Designing a minibinder against a DUF2384 domain-containing protein

The target is a DUF2384 domain-containing protein from an unclassified Arthrobacter.

Target sequence: MTGRSANALLEKCGLFYDTDGLMSWLGLPYREIQERREARAILGCPTAEGDFIYPVWQFQDNGELLPGLSSILTVLSSGIDDSWTWALWLQTAVPGELNGRTVTEWLRDGGDVGPVLQLAANDAAGWAT

Starting binder, the first reference: MSEDEKVAEVFNPFARNVLKKVYEKAGKEFDPEKMTVKEFLEYMKKNKPKLLEFLLKVHKELQ

Predicted starting complex, target first:
């Protein structure tokens, strides 16, 4: 495959926890991680091996998720049921509405969730057609 | 990009996975080693134009 494009994609998506690492960091059993992922309370992306990896950037310094993340993921799921798309959407710069920041940067800096939910709804609606 | 190139040569694994899901939902086989960029663009522009727009935006950012 194209190694350069794959490397750029990984760089854009940042660092990940594997499941064992996330369990250890959050102090939670596997089933709780699974339930949160299935409920879109955390973002987990499948690997080719069938395991999941979890972007580090979805968590704040205090261990809590970015504000509004679960609601945003739920809205995006109405457009496409693909967590890699959701991860990339969250990491894509938004020139107008977010002043060139990514959604994750905006939320981490305390930006309003409302504009983000509107962006997610607009994109998801377009993706569903 | 050249319309005669294959999807596997031009698009990253993330974009190919999204395409796989779109094709599977439509009941179509997806083979990025055989599918040309032309076929991809024509199919997606007709069937998922807004998703195509997003995928191309990402593709451009990764160049």
């Amino acid at each position: 495959m194209t190694g350069r494009s794959a490397n750029a994609l990984l760089e854009k998506c940042g660092l990940f926890y594997d499941t064992d690492g996330l369990m250890s960091w959050l102090g939670l059993p596997y089933r709780e991680i699974q339930e949160r992922r299935e409920a879109r309370a955390i973002l987990g992306c499948p690997t080719a091996e069938g395991d999941f990896i979890y972007p580090v950037w979805q968590f704040q310094d205090n261990g809590e998720l970015l504000p509004g993340l679960s609601s945003i993921l739920t809205v995006l799921s109405s457009g496409i049921d693909d967590s890699w798309t959701w991860a990339l959407w969250l990491q894509t710069a938004v020139p107008g509405e977010l002043n060139g920041r990514t959604v994750t940067e905006w939320l981490r800096d305390g930006g309003d969730v409302g504009p983000v939910l509107q962006l997610a709804a607009n994109d998801a609606a377009g993706w569903a057609t | 990009m050249s319309e005669d190139e294959k999807v596997a040569e031009v698009f990253n694994p993330f974009a190919r996975n999204v395409l796989k899901k779109v094709y599977e939902k439509a009941g179509k086989e997806f083979d990025p080693e055989k599918m040309t960029v032309k076929e991809f663009l024509e199919y997606m522009k007709k069937n998922k134009p807004k998703l195509l727009e997003f995928l191309l935006k990402v593709h451009k950012e990764l160049q």

All structures and binding outcomes here are predictions from modeled complexes, not measurements.

1. What happens when the binder takes three substitutions: glutamate 9 to arginine, glutamate 33 to serine and phenylalanine 54 to tyrosine? Both glutamates lie in loops with no lasting target contact, while Phe54, in helix 3, rests against the target's Leu88, Trp89 and Trp127. Prediction: The mutant ranks lower, and the starting design remains the reference. It cannot be placed reliably on the target, so its contacts are unknown. A hydroxyl may be costly to bury in this hydrophobic patch, though the loop substitutions could also matter.

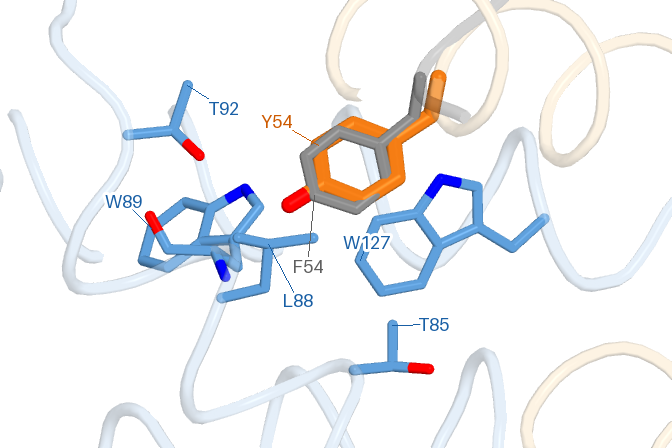
Binder phenylalanine 54 to tyrosine, with the old side chain in gray, the new one in orange, and target residues including Leu88, Trp89 and Trp127 in blue. The close-ups each come from a single predicted structure, whose polar contacts are dashed; the text follows the consensus of the predictions, so the two can differ.

2. How does the binder fare with valine 10 to serine and lysine 21 to leucine? Val10 is a loop residue without a steady partner. Lys21, in helix 1, forms a salt bridge with the target's Asp82 and a hydrogen bond to the backbone of neighboring Asp81. Prediction: This mutant ranks higher and becomes the reference, carrying both substitutions forward. Leu21 lies against target Asp82 without those polar bonds, Ser10 finds no regular contact, and binder Phe14 leaves target Trp84. The salt bridge appears dispensable, but the contacts do not explain the gain.

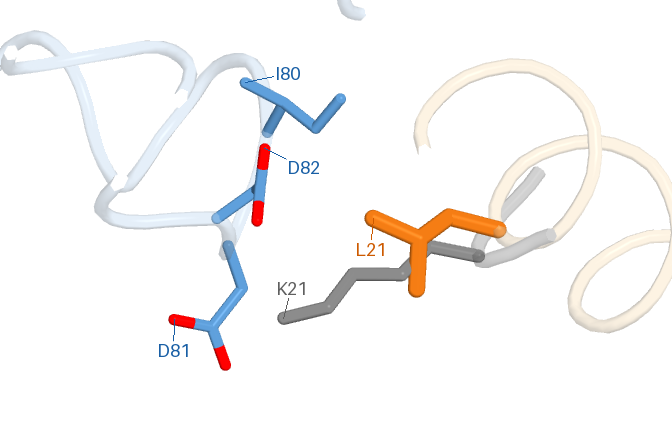
Binder lysine 21 to leucine, beside target Ile80, Asp81 and Asp82.

3. What follows from leucine 21 to lysine, glutamate 39 to aspartate and lysine 48 to histidine? The binder's Leu21 touches target Asp82, and its Glu39, in helix 2, has no stable contact. Its loop residue Lys48 donates hydrogen bonds to the target backbone at Trp127 and Thr129. Prediction: The result ranks lower than the reference, and its position on the target is uncertain. Histidine is shorter than lysine and mostly neutral, so it may serve those backbone carbonyls poorly, although its effect is not isolated.

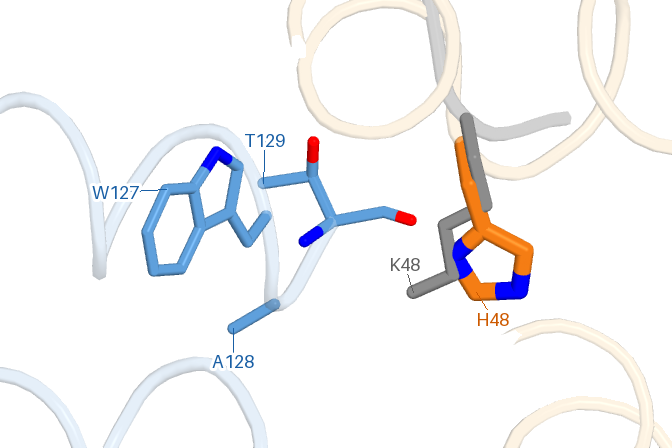
Binder lysine 48 to histidine, near target Trp127, Ala128 and Thr129.

4. Where does a mutant with leucine 21 to serine and valine 58 to isoleucine rank? Binder Leu21 leans on target Asp82, while Val58, in helix 3, only grazes target Leu88 and Thr92. Prediction: It ranks lower, so the reference stays. The binder shifts, Ser21 hydrogen-bonds to target Asp82, and Ile58 remains at the margin. Binder Phe14 and Val18 reach target Trp84, and binder Lys25 bonds to the backbone of target Asp81, but packing on target Thr85 and Thr92 is lost. Those losses may outweigh the new contacts.

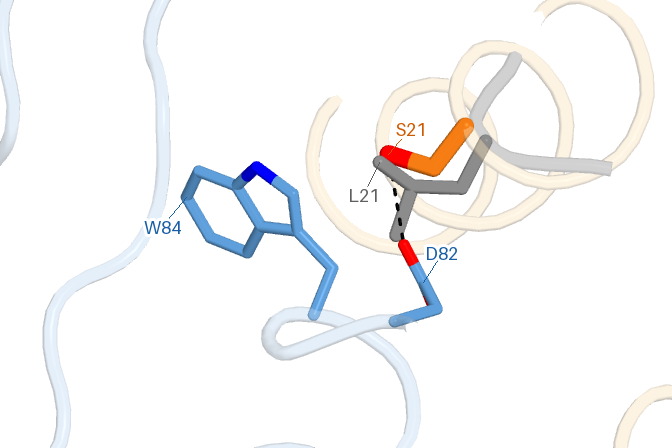
Binder leucine 21 to serine near target Asp82 and Trp84, with the old binder laid onto the new pose.

5. What is the effect of phenylalanine 54 to isoleucine together with glutamate 61 to lysine? In the binder's helix 3, Phe54 covers target Thr85, Leu88, Trp89 and Trp127, and Glu61 forms a salt bridge with target Lys12. Prediction: The pair ranks far lower and yields no dependable model of the complex. Isoleucine probably cannot fill the space of a broad aromatic ring, and Lys61 would face another positive charge. Either could account for the fall.

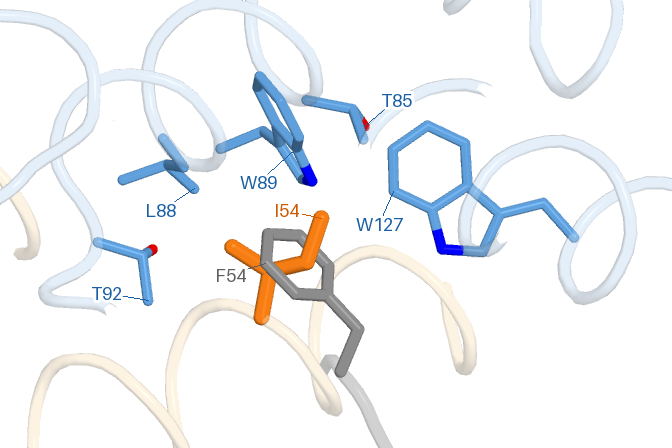
Binder phenylalanine 54 to isoleucine, among target Thr85, Leu88, Trp89 and Trp127.

6. How do lysine 48 to histidine and valine 58 to isoleucine work together? Binder Lys48 bonds to the backbone of target Trp127 and Thr129, and binder Val58 brushes target Leu88 and Thr92. Prediction: Against the reference, this mutant ranks far lower, with no clear placement on the target. Losing the lysine's hydrogen bonds is a plausible cause, though the larger side chain at position 58 could contribute.

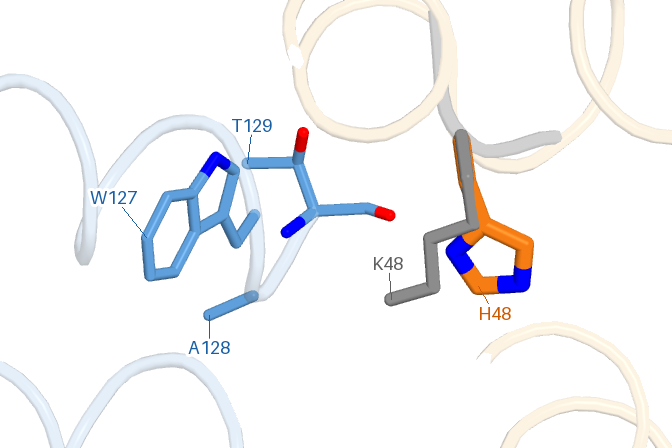
Binder lysine 48 to histidine, shown with target Trp127, Ala128 and Thr129.

7. What if helix 3 takes leucine 51 to serine and phenylalanine 54 to methionine? Both original side chains press on target Trp127, and Phe54 also meets target Thr85, Leu88 and Trp89. Prediction: The mutant ranks far lower, and its binding arrangement is unresolved. Serine offers little nonpolar surface and methionine lacks a flat ring, so the hydrophobic cluster around target Trp127 probably suffers.

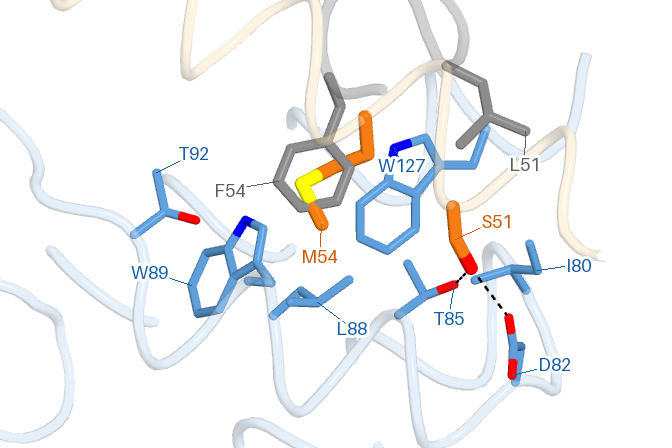
Binder phenylalanine 54 to methionine and leucine 51 to serine, with target Thr85, Leu88, Trp89 and Trp127.

8. How does the binder respond to proline 13 to leucine and phenylalanine 14 to methionine? At the start of its helix 1, Pro13 touches target Ala6, and Phe14 sits against target Leu9, Thr85 and Leu88. Prediction: It ranks lower. In a shifted pose, Leu13 hardly reaches target Asn7, and Met14 keeps only target Leu88. Binder Val18 and Val58 settle against target Ile80 and Leu88, respectively, which apparently does not make up for the packing lost.

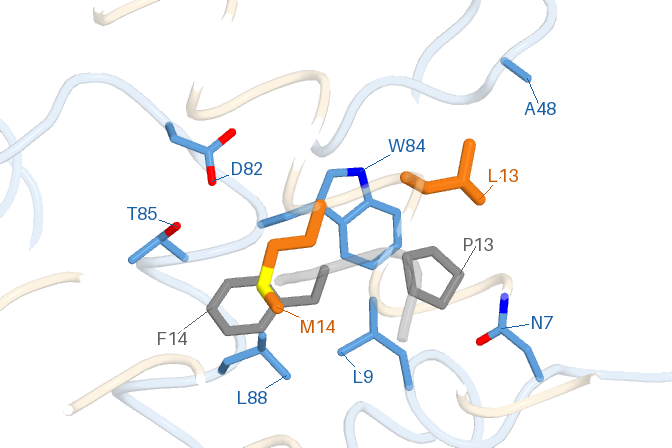
Binder phenylalanine 14 to methionine and proline 13 to leucine, near target Asn7, Leu9, Thr85 and Leu88.

9. What comes of pairing proline 13 to leucine with valine 18 to alanine? Binder Pro13 meets target Ala6, while Val18, further along helix 1, lightly touches target Ile80, Asp82 and Thr85. Prediction: The pairing ranks lower, and no trustworthy pose emerges. Both mutants with Leu13 lose ground, which suggests that a rigid proline suits the start of this helix, but neither tests it alone.

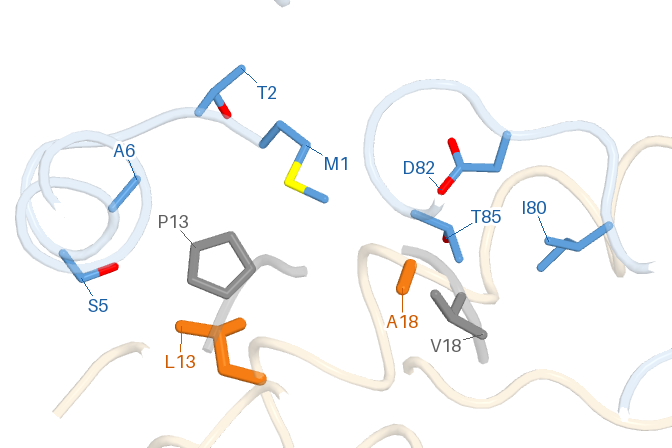
Binder proline 13 to leucine and valine 18 to alanine near target Ala6, Ile80, Asp82 and Thr85, with the mutant laid onto the earlier design's pose.

10. What happens with leucine 21 to serine, valine 58 to isoleucine and histidine 59 to phenylalanine? Binder Leu21 contacts target Asp82. In helix 3, Val58 skims target Leu88 and Thr92, and His59 has no settled partner. Prediction: This mutant ranks far higher, and all three substitutions pass into the new reference. The binder repositions, with Phe59 against target Met1 and Leu9, and Ile58 against target Lys12 and Leu88. Ser21 hydrogen-bonds to target Asp82 and touches target Trp84. Binder Phe11 and Asn12 gain target Met1 and Ala6, respectively, while binder Phe14 leaves target Thr85 and Leu88 and picks up target Leu10. Only Phe59 distinguishes this design from mutant 4, so it earns the credit in this background. Its ring likely anchors the new pose on nonpolar surface, though whether it needs the other two substitutions is untested.

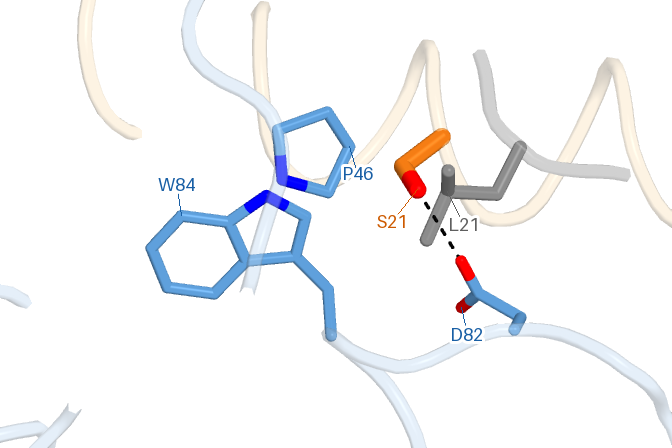
Binder leucine 21 to serine near target Pro46, Asp82 and Trp84, with the old binder laid onto the new pose.

11. Where do phenylalanine 11 to tyrosine, lysine 25 to arginine and lysine 48 to histidine leave the binder? Its loop residue Phe11 rests on target Met1, its Lys25 in helix 1 runs along target Ile80, Asp81 and Asp82, and its Lys48 bonds to the backbone of target Trp127. Prediction: The design ranks far lower and cannot be positioned with confidence. Every mutant with His48 shares that uncertainty, which hints that the lysine helps hold the binder in place, but the drop cannot be assigned to one substitution.

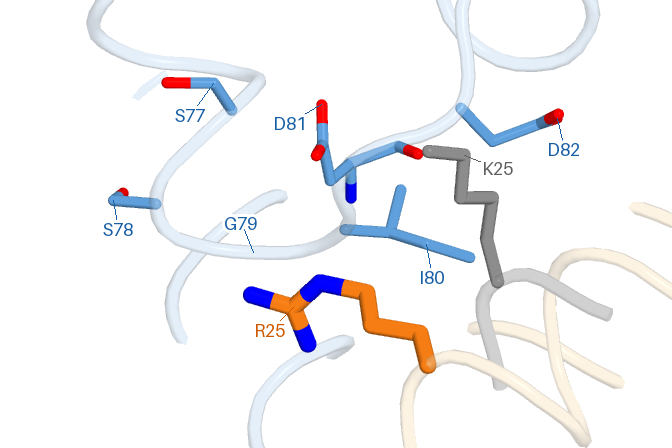
Binder lysine 25 to arginine, beside the target stretch from Ser77 to Asp82.

12. What do valine 18 to glutamine and lysine 25 to arginine do? In the reference, binder Val18 lies against target Trp84, and binder Lys25 against target Ile80, Asp81 and Asp82. Prediction: Together they rank far lower, leaving no reliable contacts to inspect. A polar amide may be a poor replacement for a compact hydrophobic group beside tryptophan, and the bulkier arginine may add to the cost.

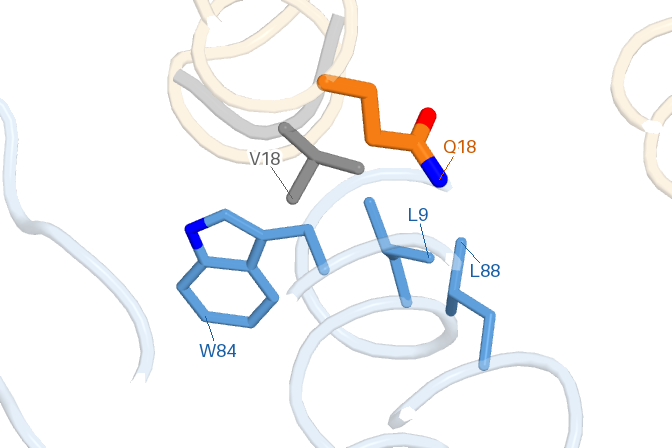
Binder valine 18 to glutamine near target Leu9, Trp84 and Leu88, with the mutant laid onto the earlier design's pose.

13. How does a mutant with phenylalanine 14 to tyrosine and asparagine 17 to aspartate compare? Binder Phe14 nestles among target Leu9, Leu10, Cys13 and Trp84. Asn17, also in helix 1, touches target Thr47 and Ala48 and hydrogen-bonds to the target backbone at Pro46 and Ala48. Prediction: It ranks far lower. Tyr14 meets target Ile53 instead, while Asp17 loses the bond to target Pro46 and lies near the like charge of target Glu49. Binder Phe11, Phe59 and Leu62 also lose contacts. Charge repulsion and a hydroxyl unsuited to the nonpolar pocket are both plausible causes.

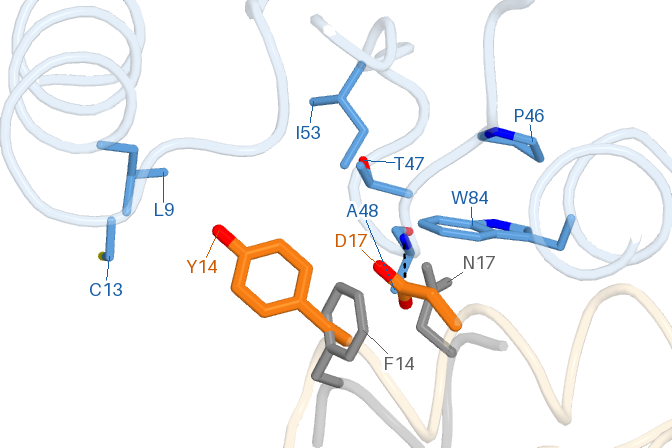
Binder asparagine 17 to aspartate and phenylalanine 14 to tyrosine, with target Leu9, Pro46, Ala48, Ile53 and Trp84.

14. What results from phenylalanine 11 to tyrosine, arginine 16 to lysine and leucine 41 to tyrosine? Binder Phe11 touches target Met1, whereas Arg16 in helix 1 and Leu41 in helix 2 make no persistent target contact. Prediction: The combination ranks far lower. Tyr11 moves to target Thr2, and the other two positions remain unengaged. Binder Lys25 gains a salt bridge with target Asp81, and binder Asn17 reaches target Trp84, so the contacts explain little of the fall. The lost packing between position 11 and target Met1 may matter, as may effects on the binder's own fold.

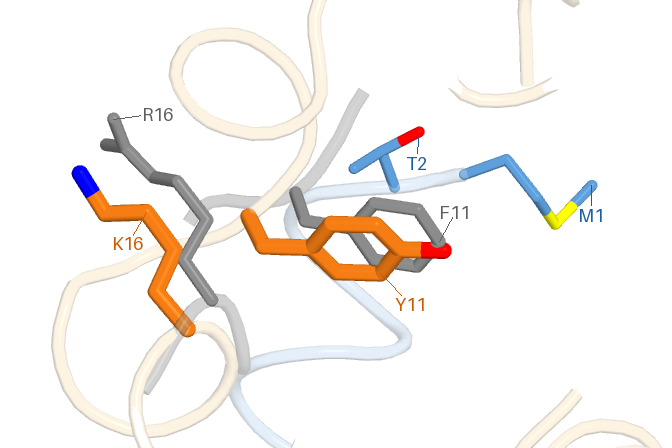
Binder phenylalanine 11 to tyrosine and arginine 16 to lysine, with target Met1 and Thr2.

15. How do phenylalanine 11 to tyrosine and lysine 25 to arginine perform as a pair? The binder's phenylalanine contacts target Met1, and its lysine contacts target Ile80, Asp81 and Asp82. Prediction: Although both substitutions are conservative, the mutant ranks far lower. Tyr11 only skirts target Gly3 and Ala6, and Arg25 bonds to the backbone of target Ser77 and Ser78. Among other rearrangements, binder Phe14 trades target Leu10 for Leu88, and binder Asn17 loses its bond to target Ala48. The pair thus causes a large drop without the His48 of mutant 11, perhaps by disturbing how helix 1 sits.

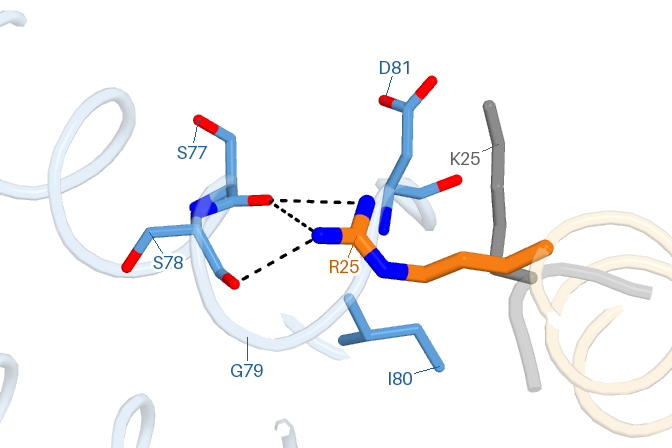
Binder lysine 25 to arginine near target Ser77, Ser78, Ile80 and Asp81, with the old binder laid onto the new pose.

16. What is the outcome of asparagine 12 to phenylalanine, asparagine 17 to aspartate and lysine 34 to aspartate? In the binder's loops, Asn12 touches target Ala6 and Lys34 has no regular partner. Binder Asn17 bonds to the backbone of target Pro46 and Ala48. Prediction: This mutant ranks far lower, and the reference is retained. The pose changes, placing Phe12 on target Ala48 and Asp17 against target Trp84, close to the negative charge of target Asp82. Binder Phe11 loses target Met1, and binder Phe14 loses target Leu10 and Cys13. As in mutant 13, Asp17 may be repelled by an acidic neighbor, though the bulky Phe12 could also drive the shift.

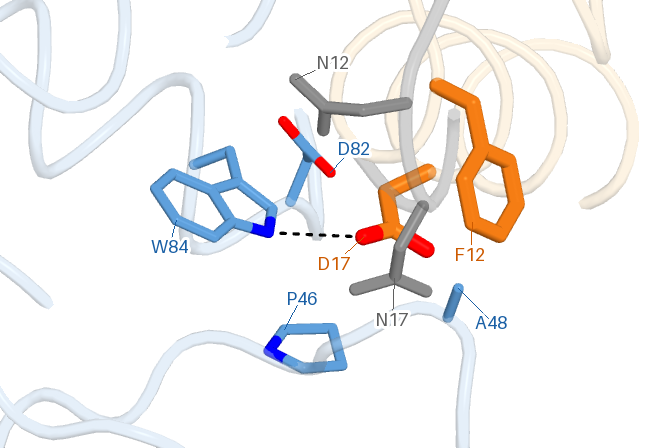
Binder asparagine 17 to aspartate and asparagine 12 to phenylalanine near target Pro46, Ala48, Asp82 and Trp84, with the old binder laid onto the new pose.

The best design overall is mutant 10, which ranks far higher than the start and has a confidently predicted interface. Relative to the start, it carries valine 10 to serine, lysine 21 to serine, valine 58 to isoleucine and histidine 59 to phenylalanine.

Final sequence: MSEDEKVAESFNPFARNVLKSVYEKAGKEFDPEKMTVKEFLEYMKKNKPKLLEFLLKIFKELQ

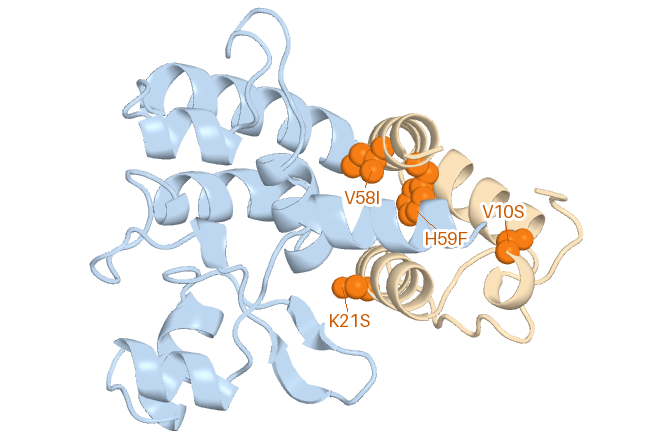
The whole final complex, with the target in pale blue, the binder in pale orange and the side chains that differ from the start as orange spheres.

The predictions favor a broad hydrophobic face across the binder's helices 1 and 3. The clearest evidence supports Phe59 against target Met1 and Leu9, in the company of binder Ser21 and Ile58. Phenylalanine also appears preferred at binder position 11 by target Met1, at 14 by target Leu9, Leu10, Cys13 and Trp84, and at 54 by target Leu88, Trp89 and Trp127. The binder's aliphatic Val18, Leu51, Ile58 and Leu62 fill in around these rings.

Around that face, the favored design uses a neutral Asn17 to bond to the backbone of target Pro46 and Ala48, and a small Ser21 to bond to target Asp82. It keeps Lys25 along target Ile80 to Asp82, and Lys48 at the backbone of target Trp127.

The predictions disfavor mutants that replace the interface phenylalanines with tyrosine or nonaromatic residues, put polar groups at binder positions 18 or 51, or introduce Phe12, Leu13, Asp17, Arg25, His48 or Lys61 into the binder. Each of these appears only alongside other substitutions, so the individual warnings remain inferences.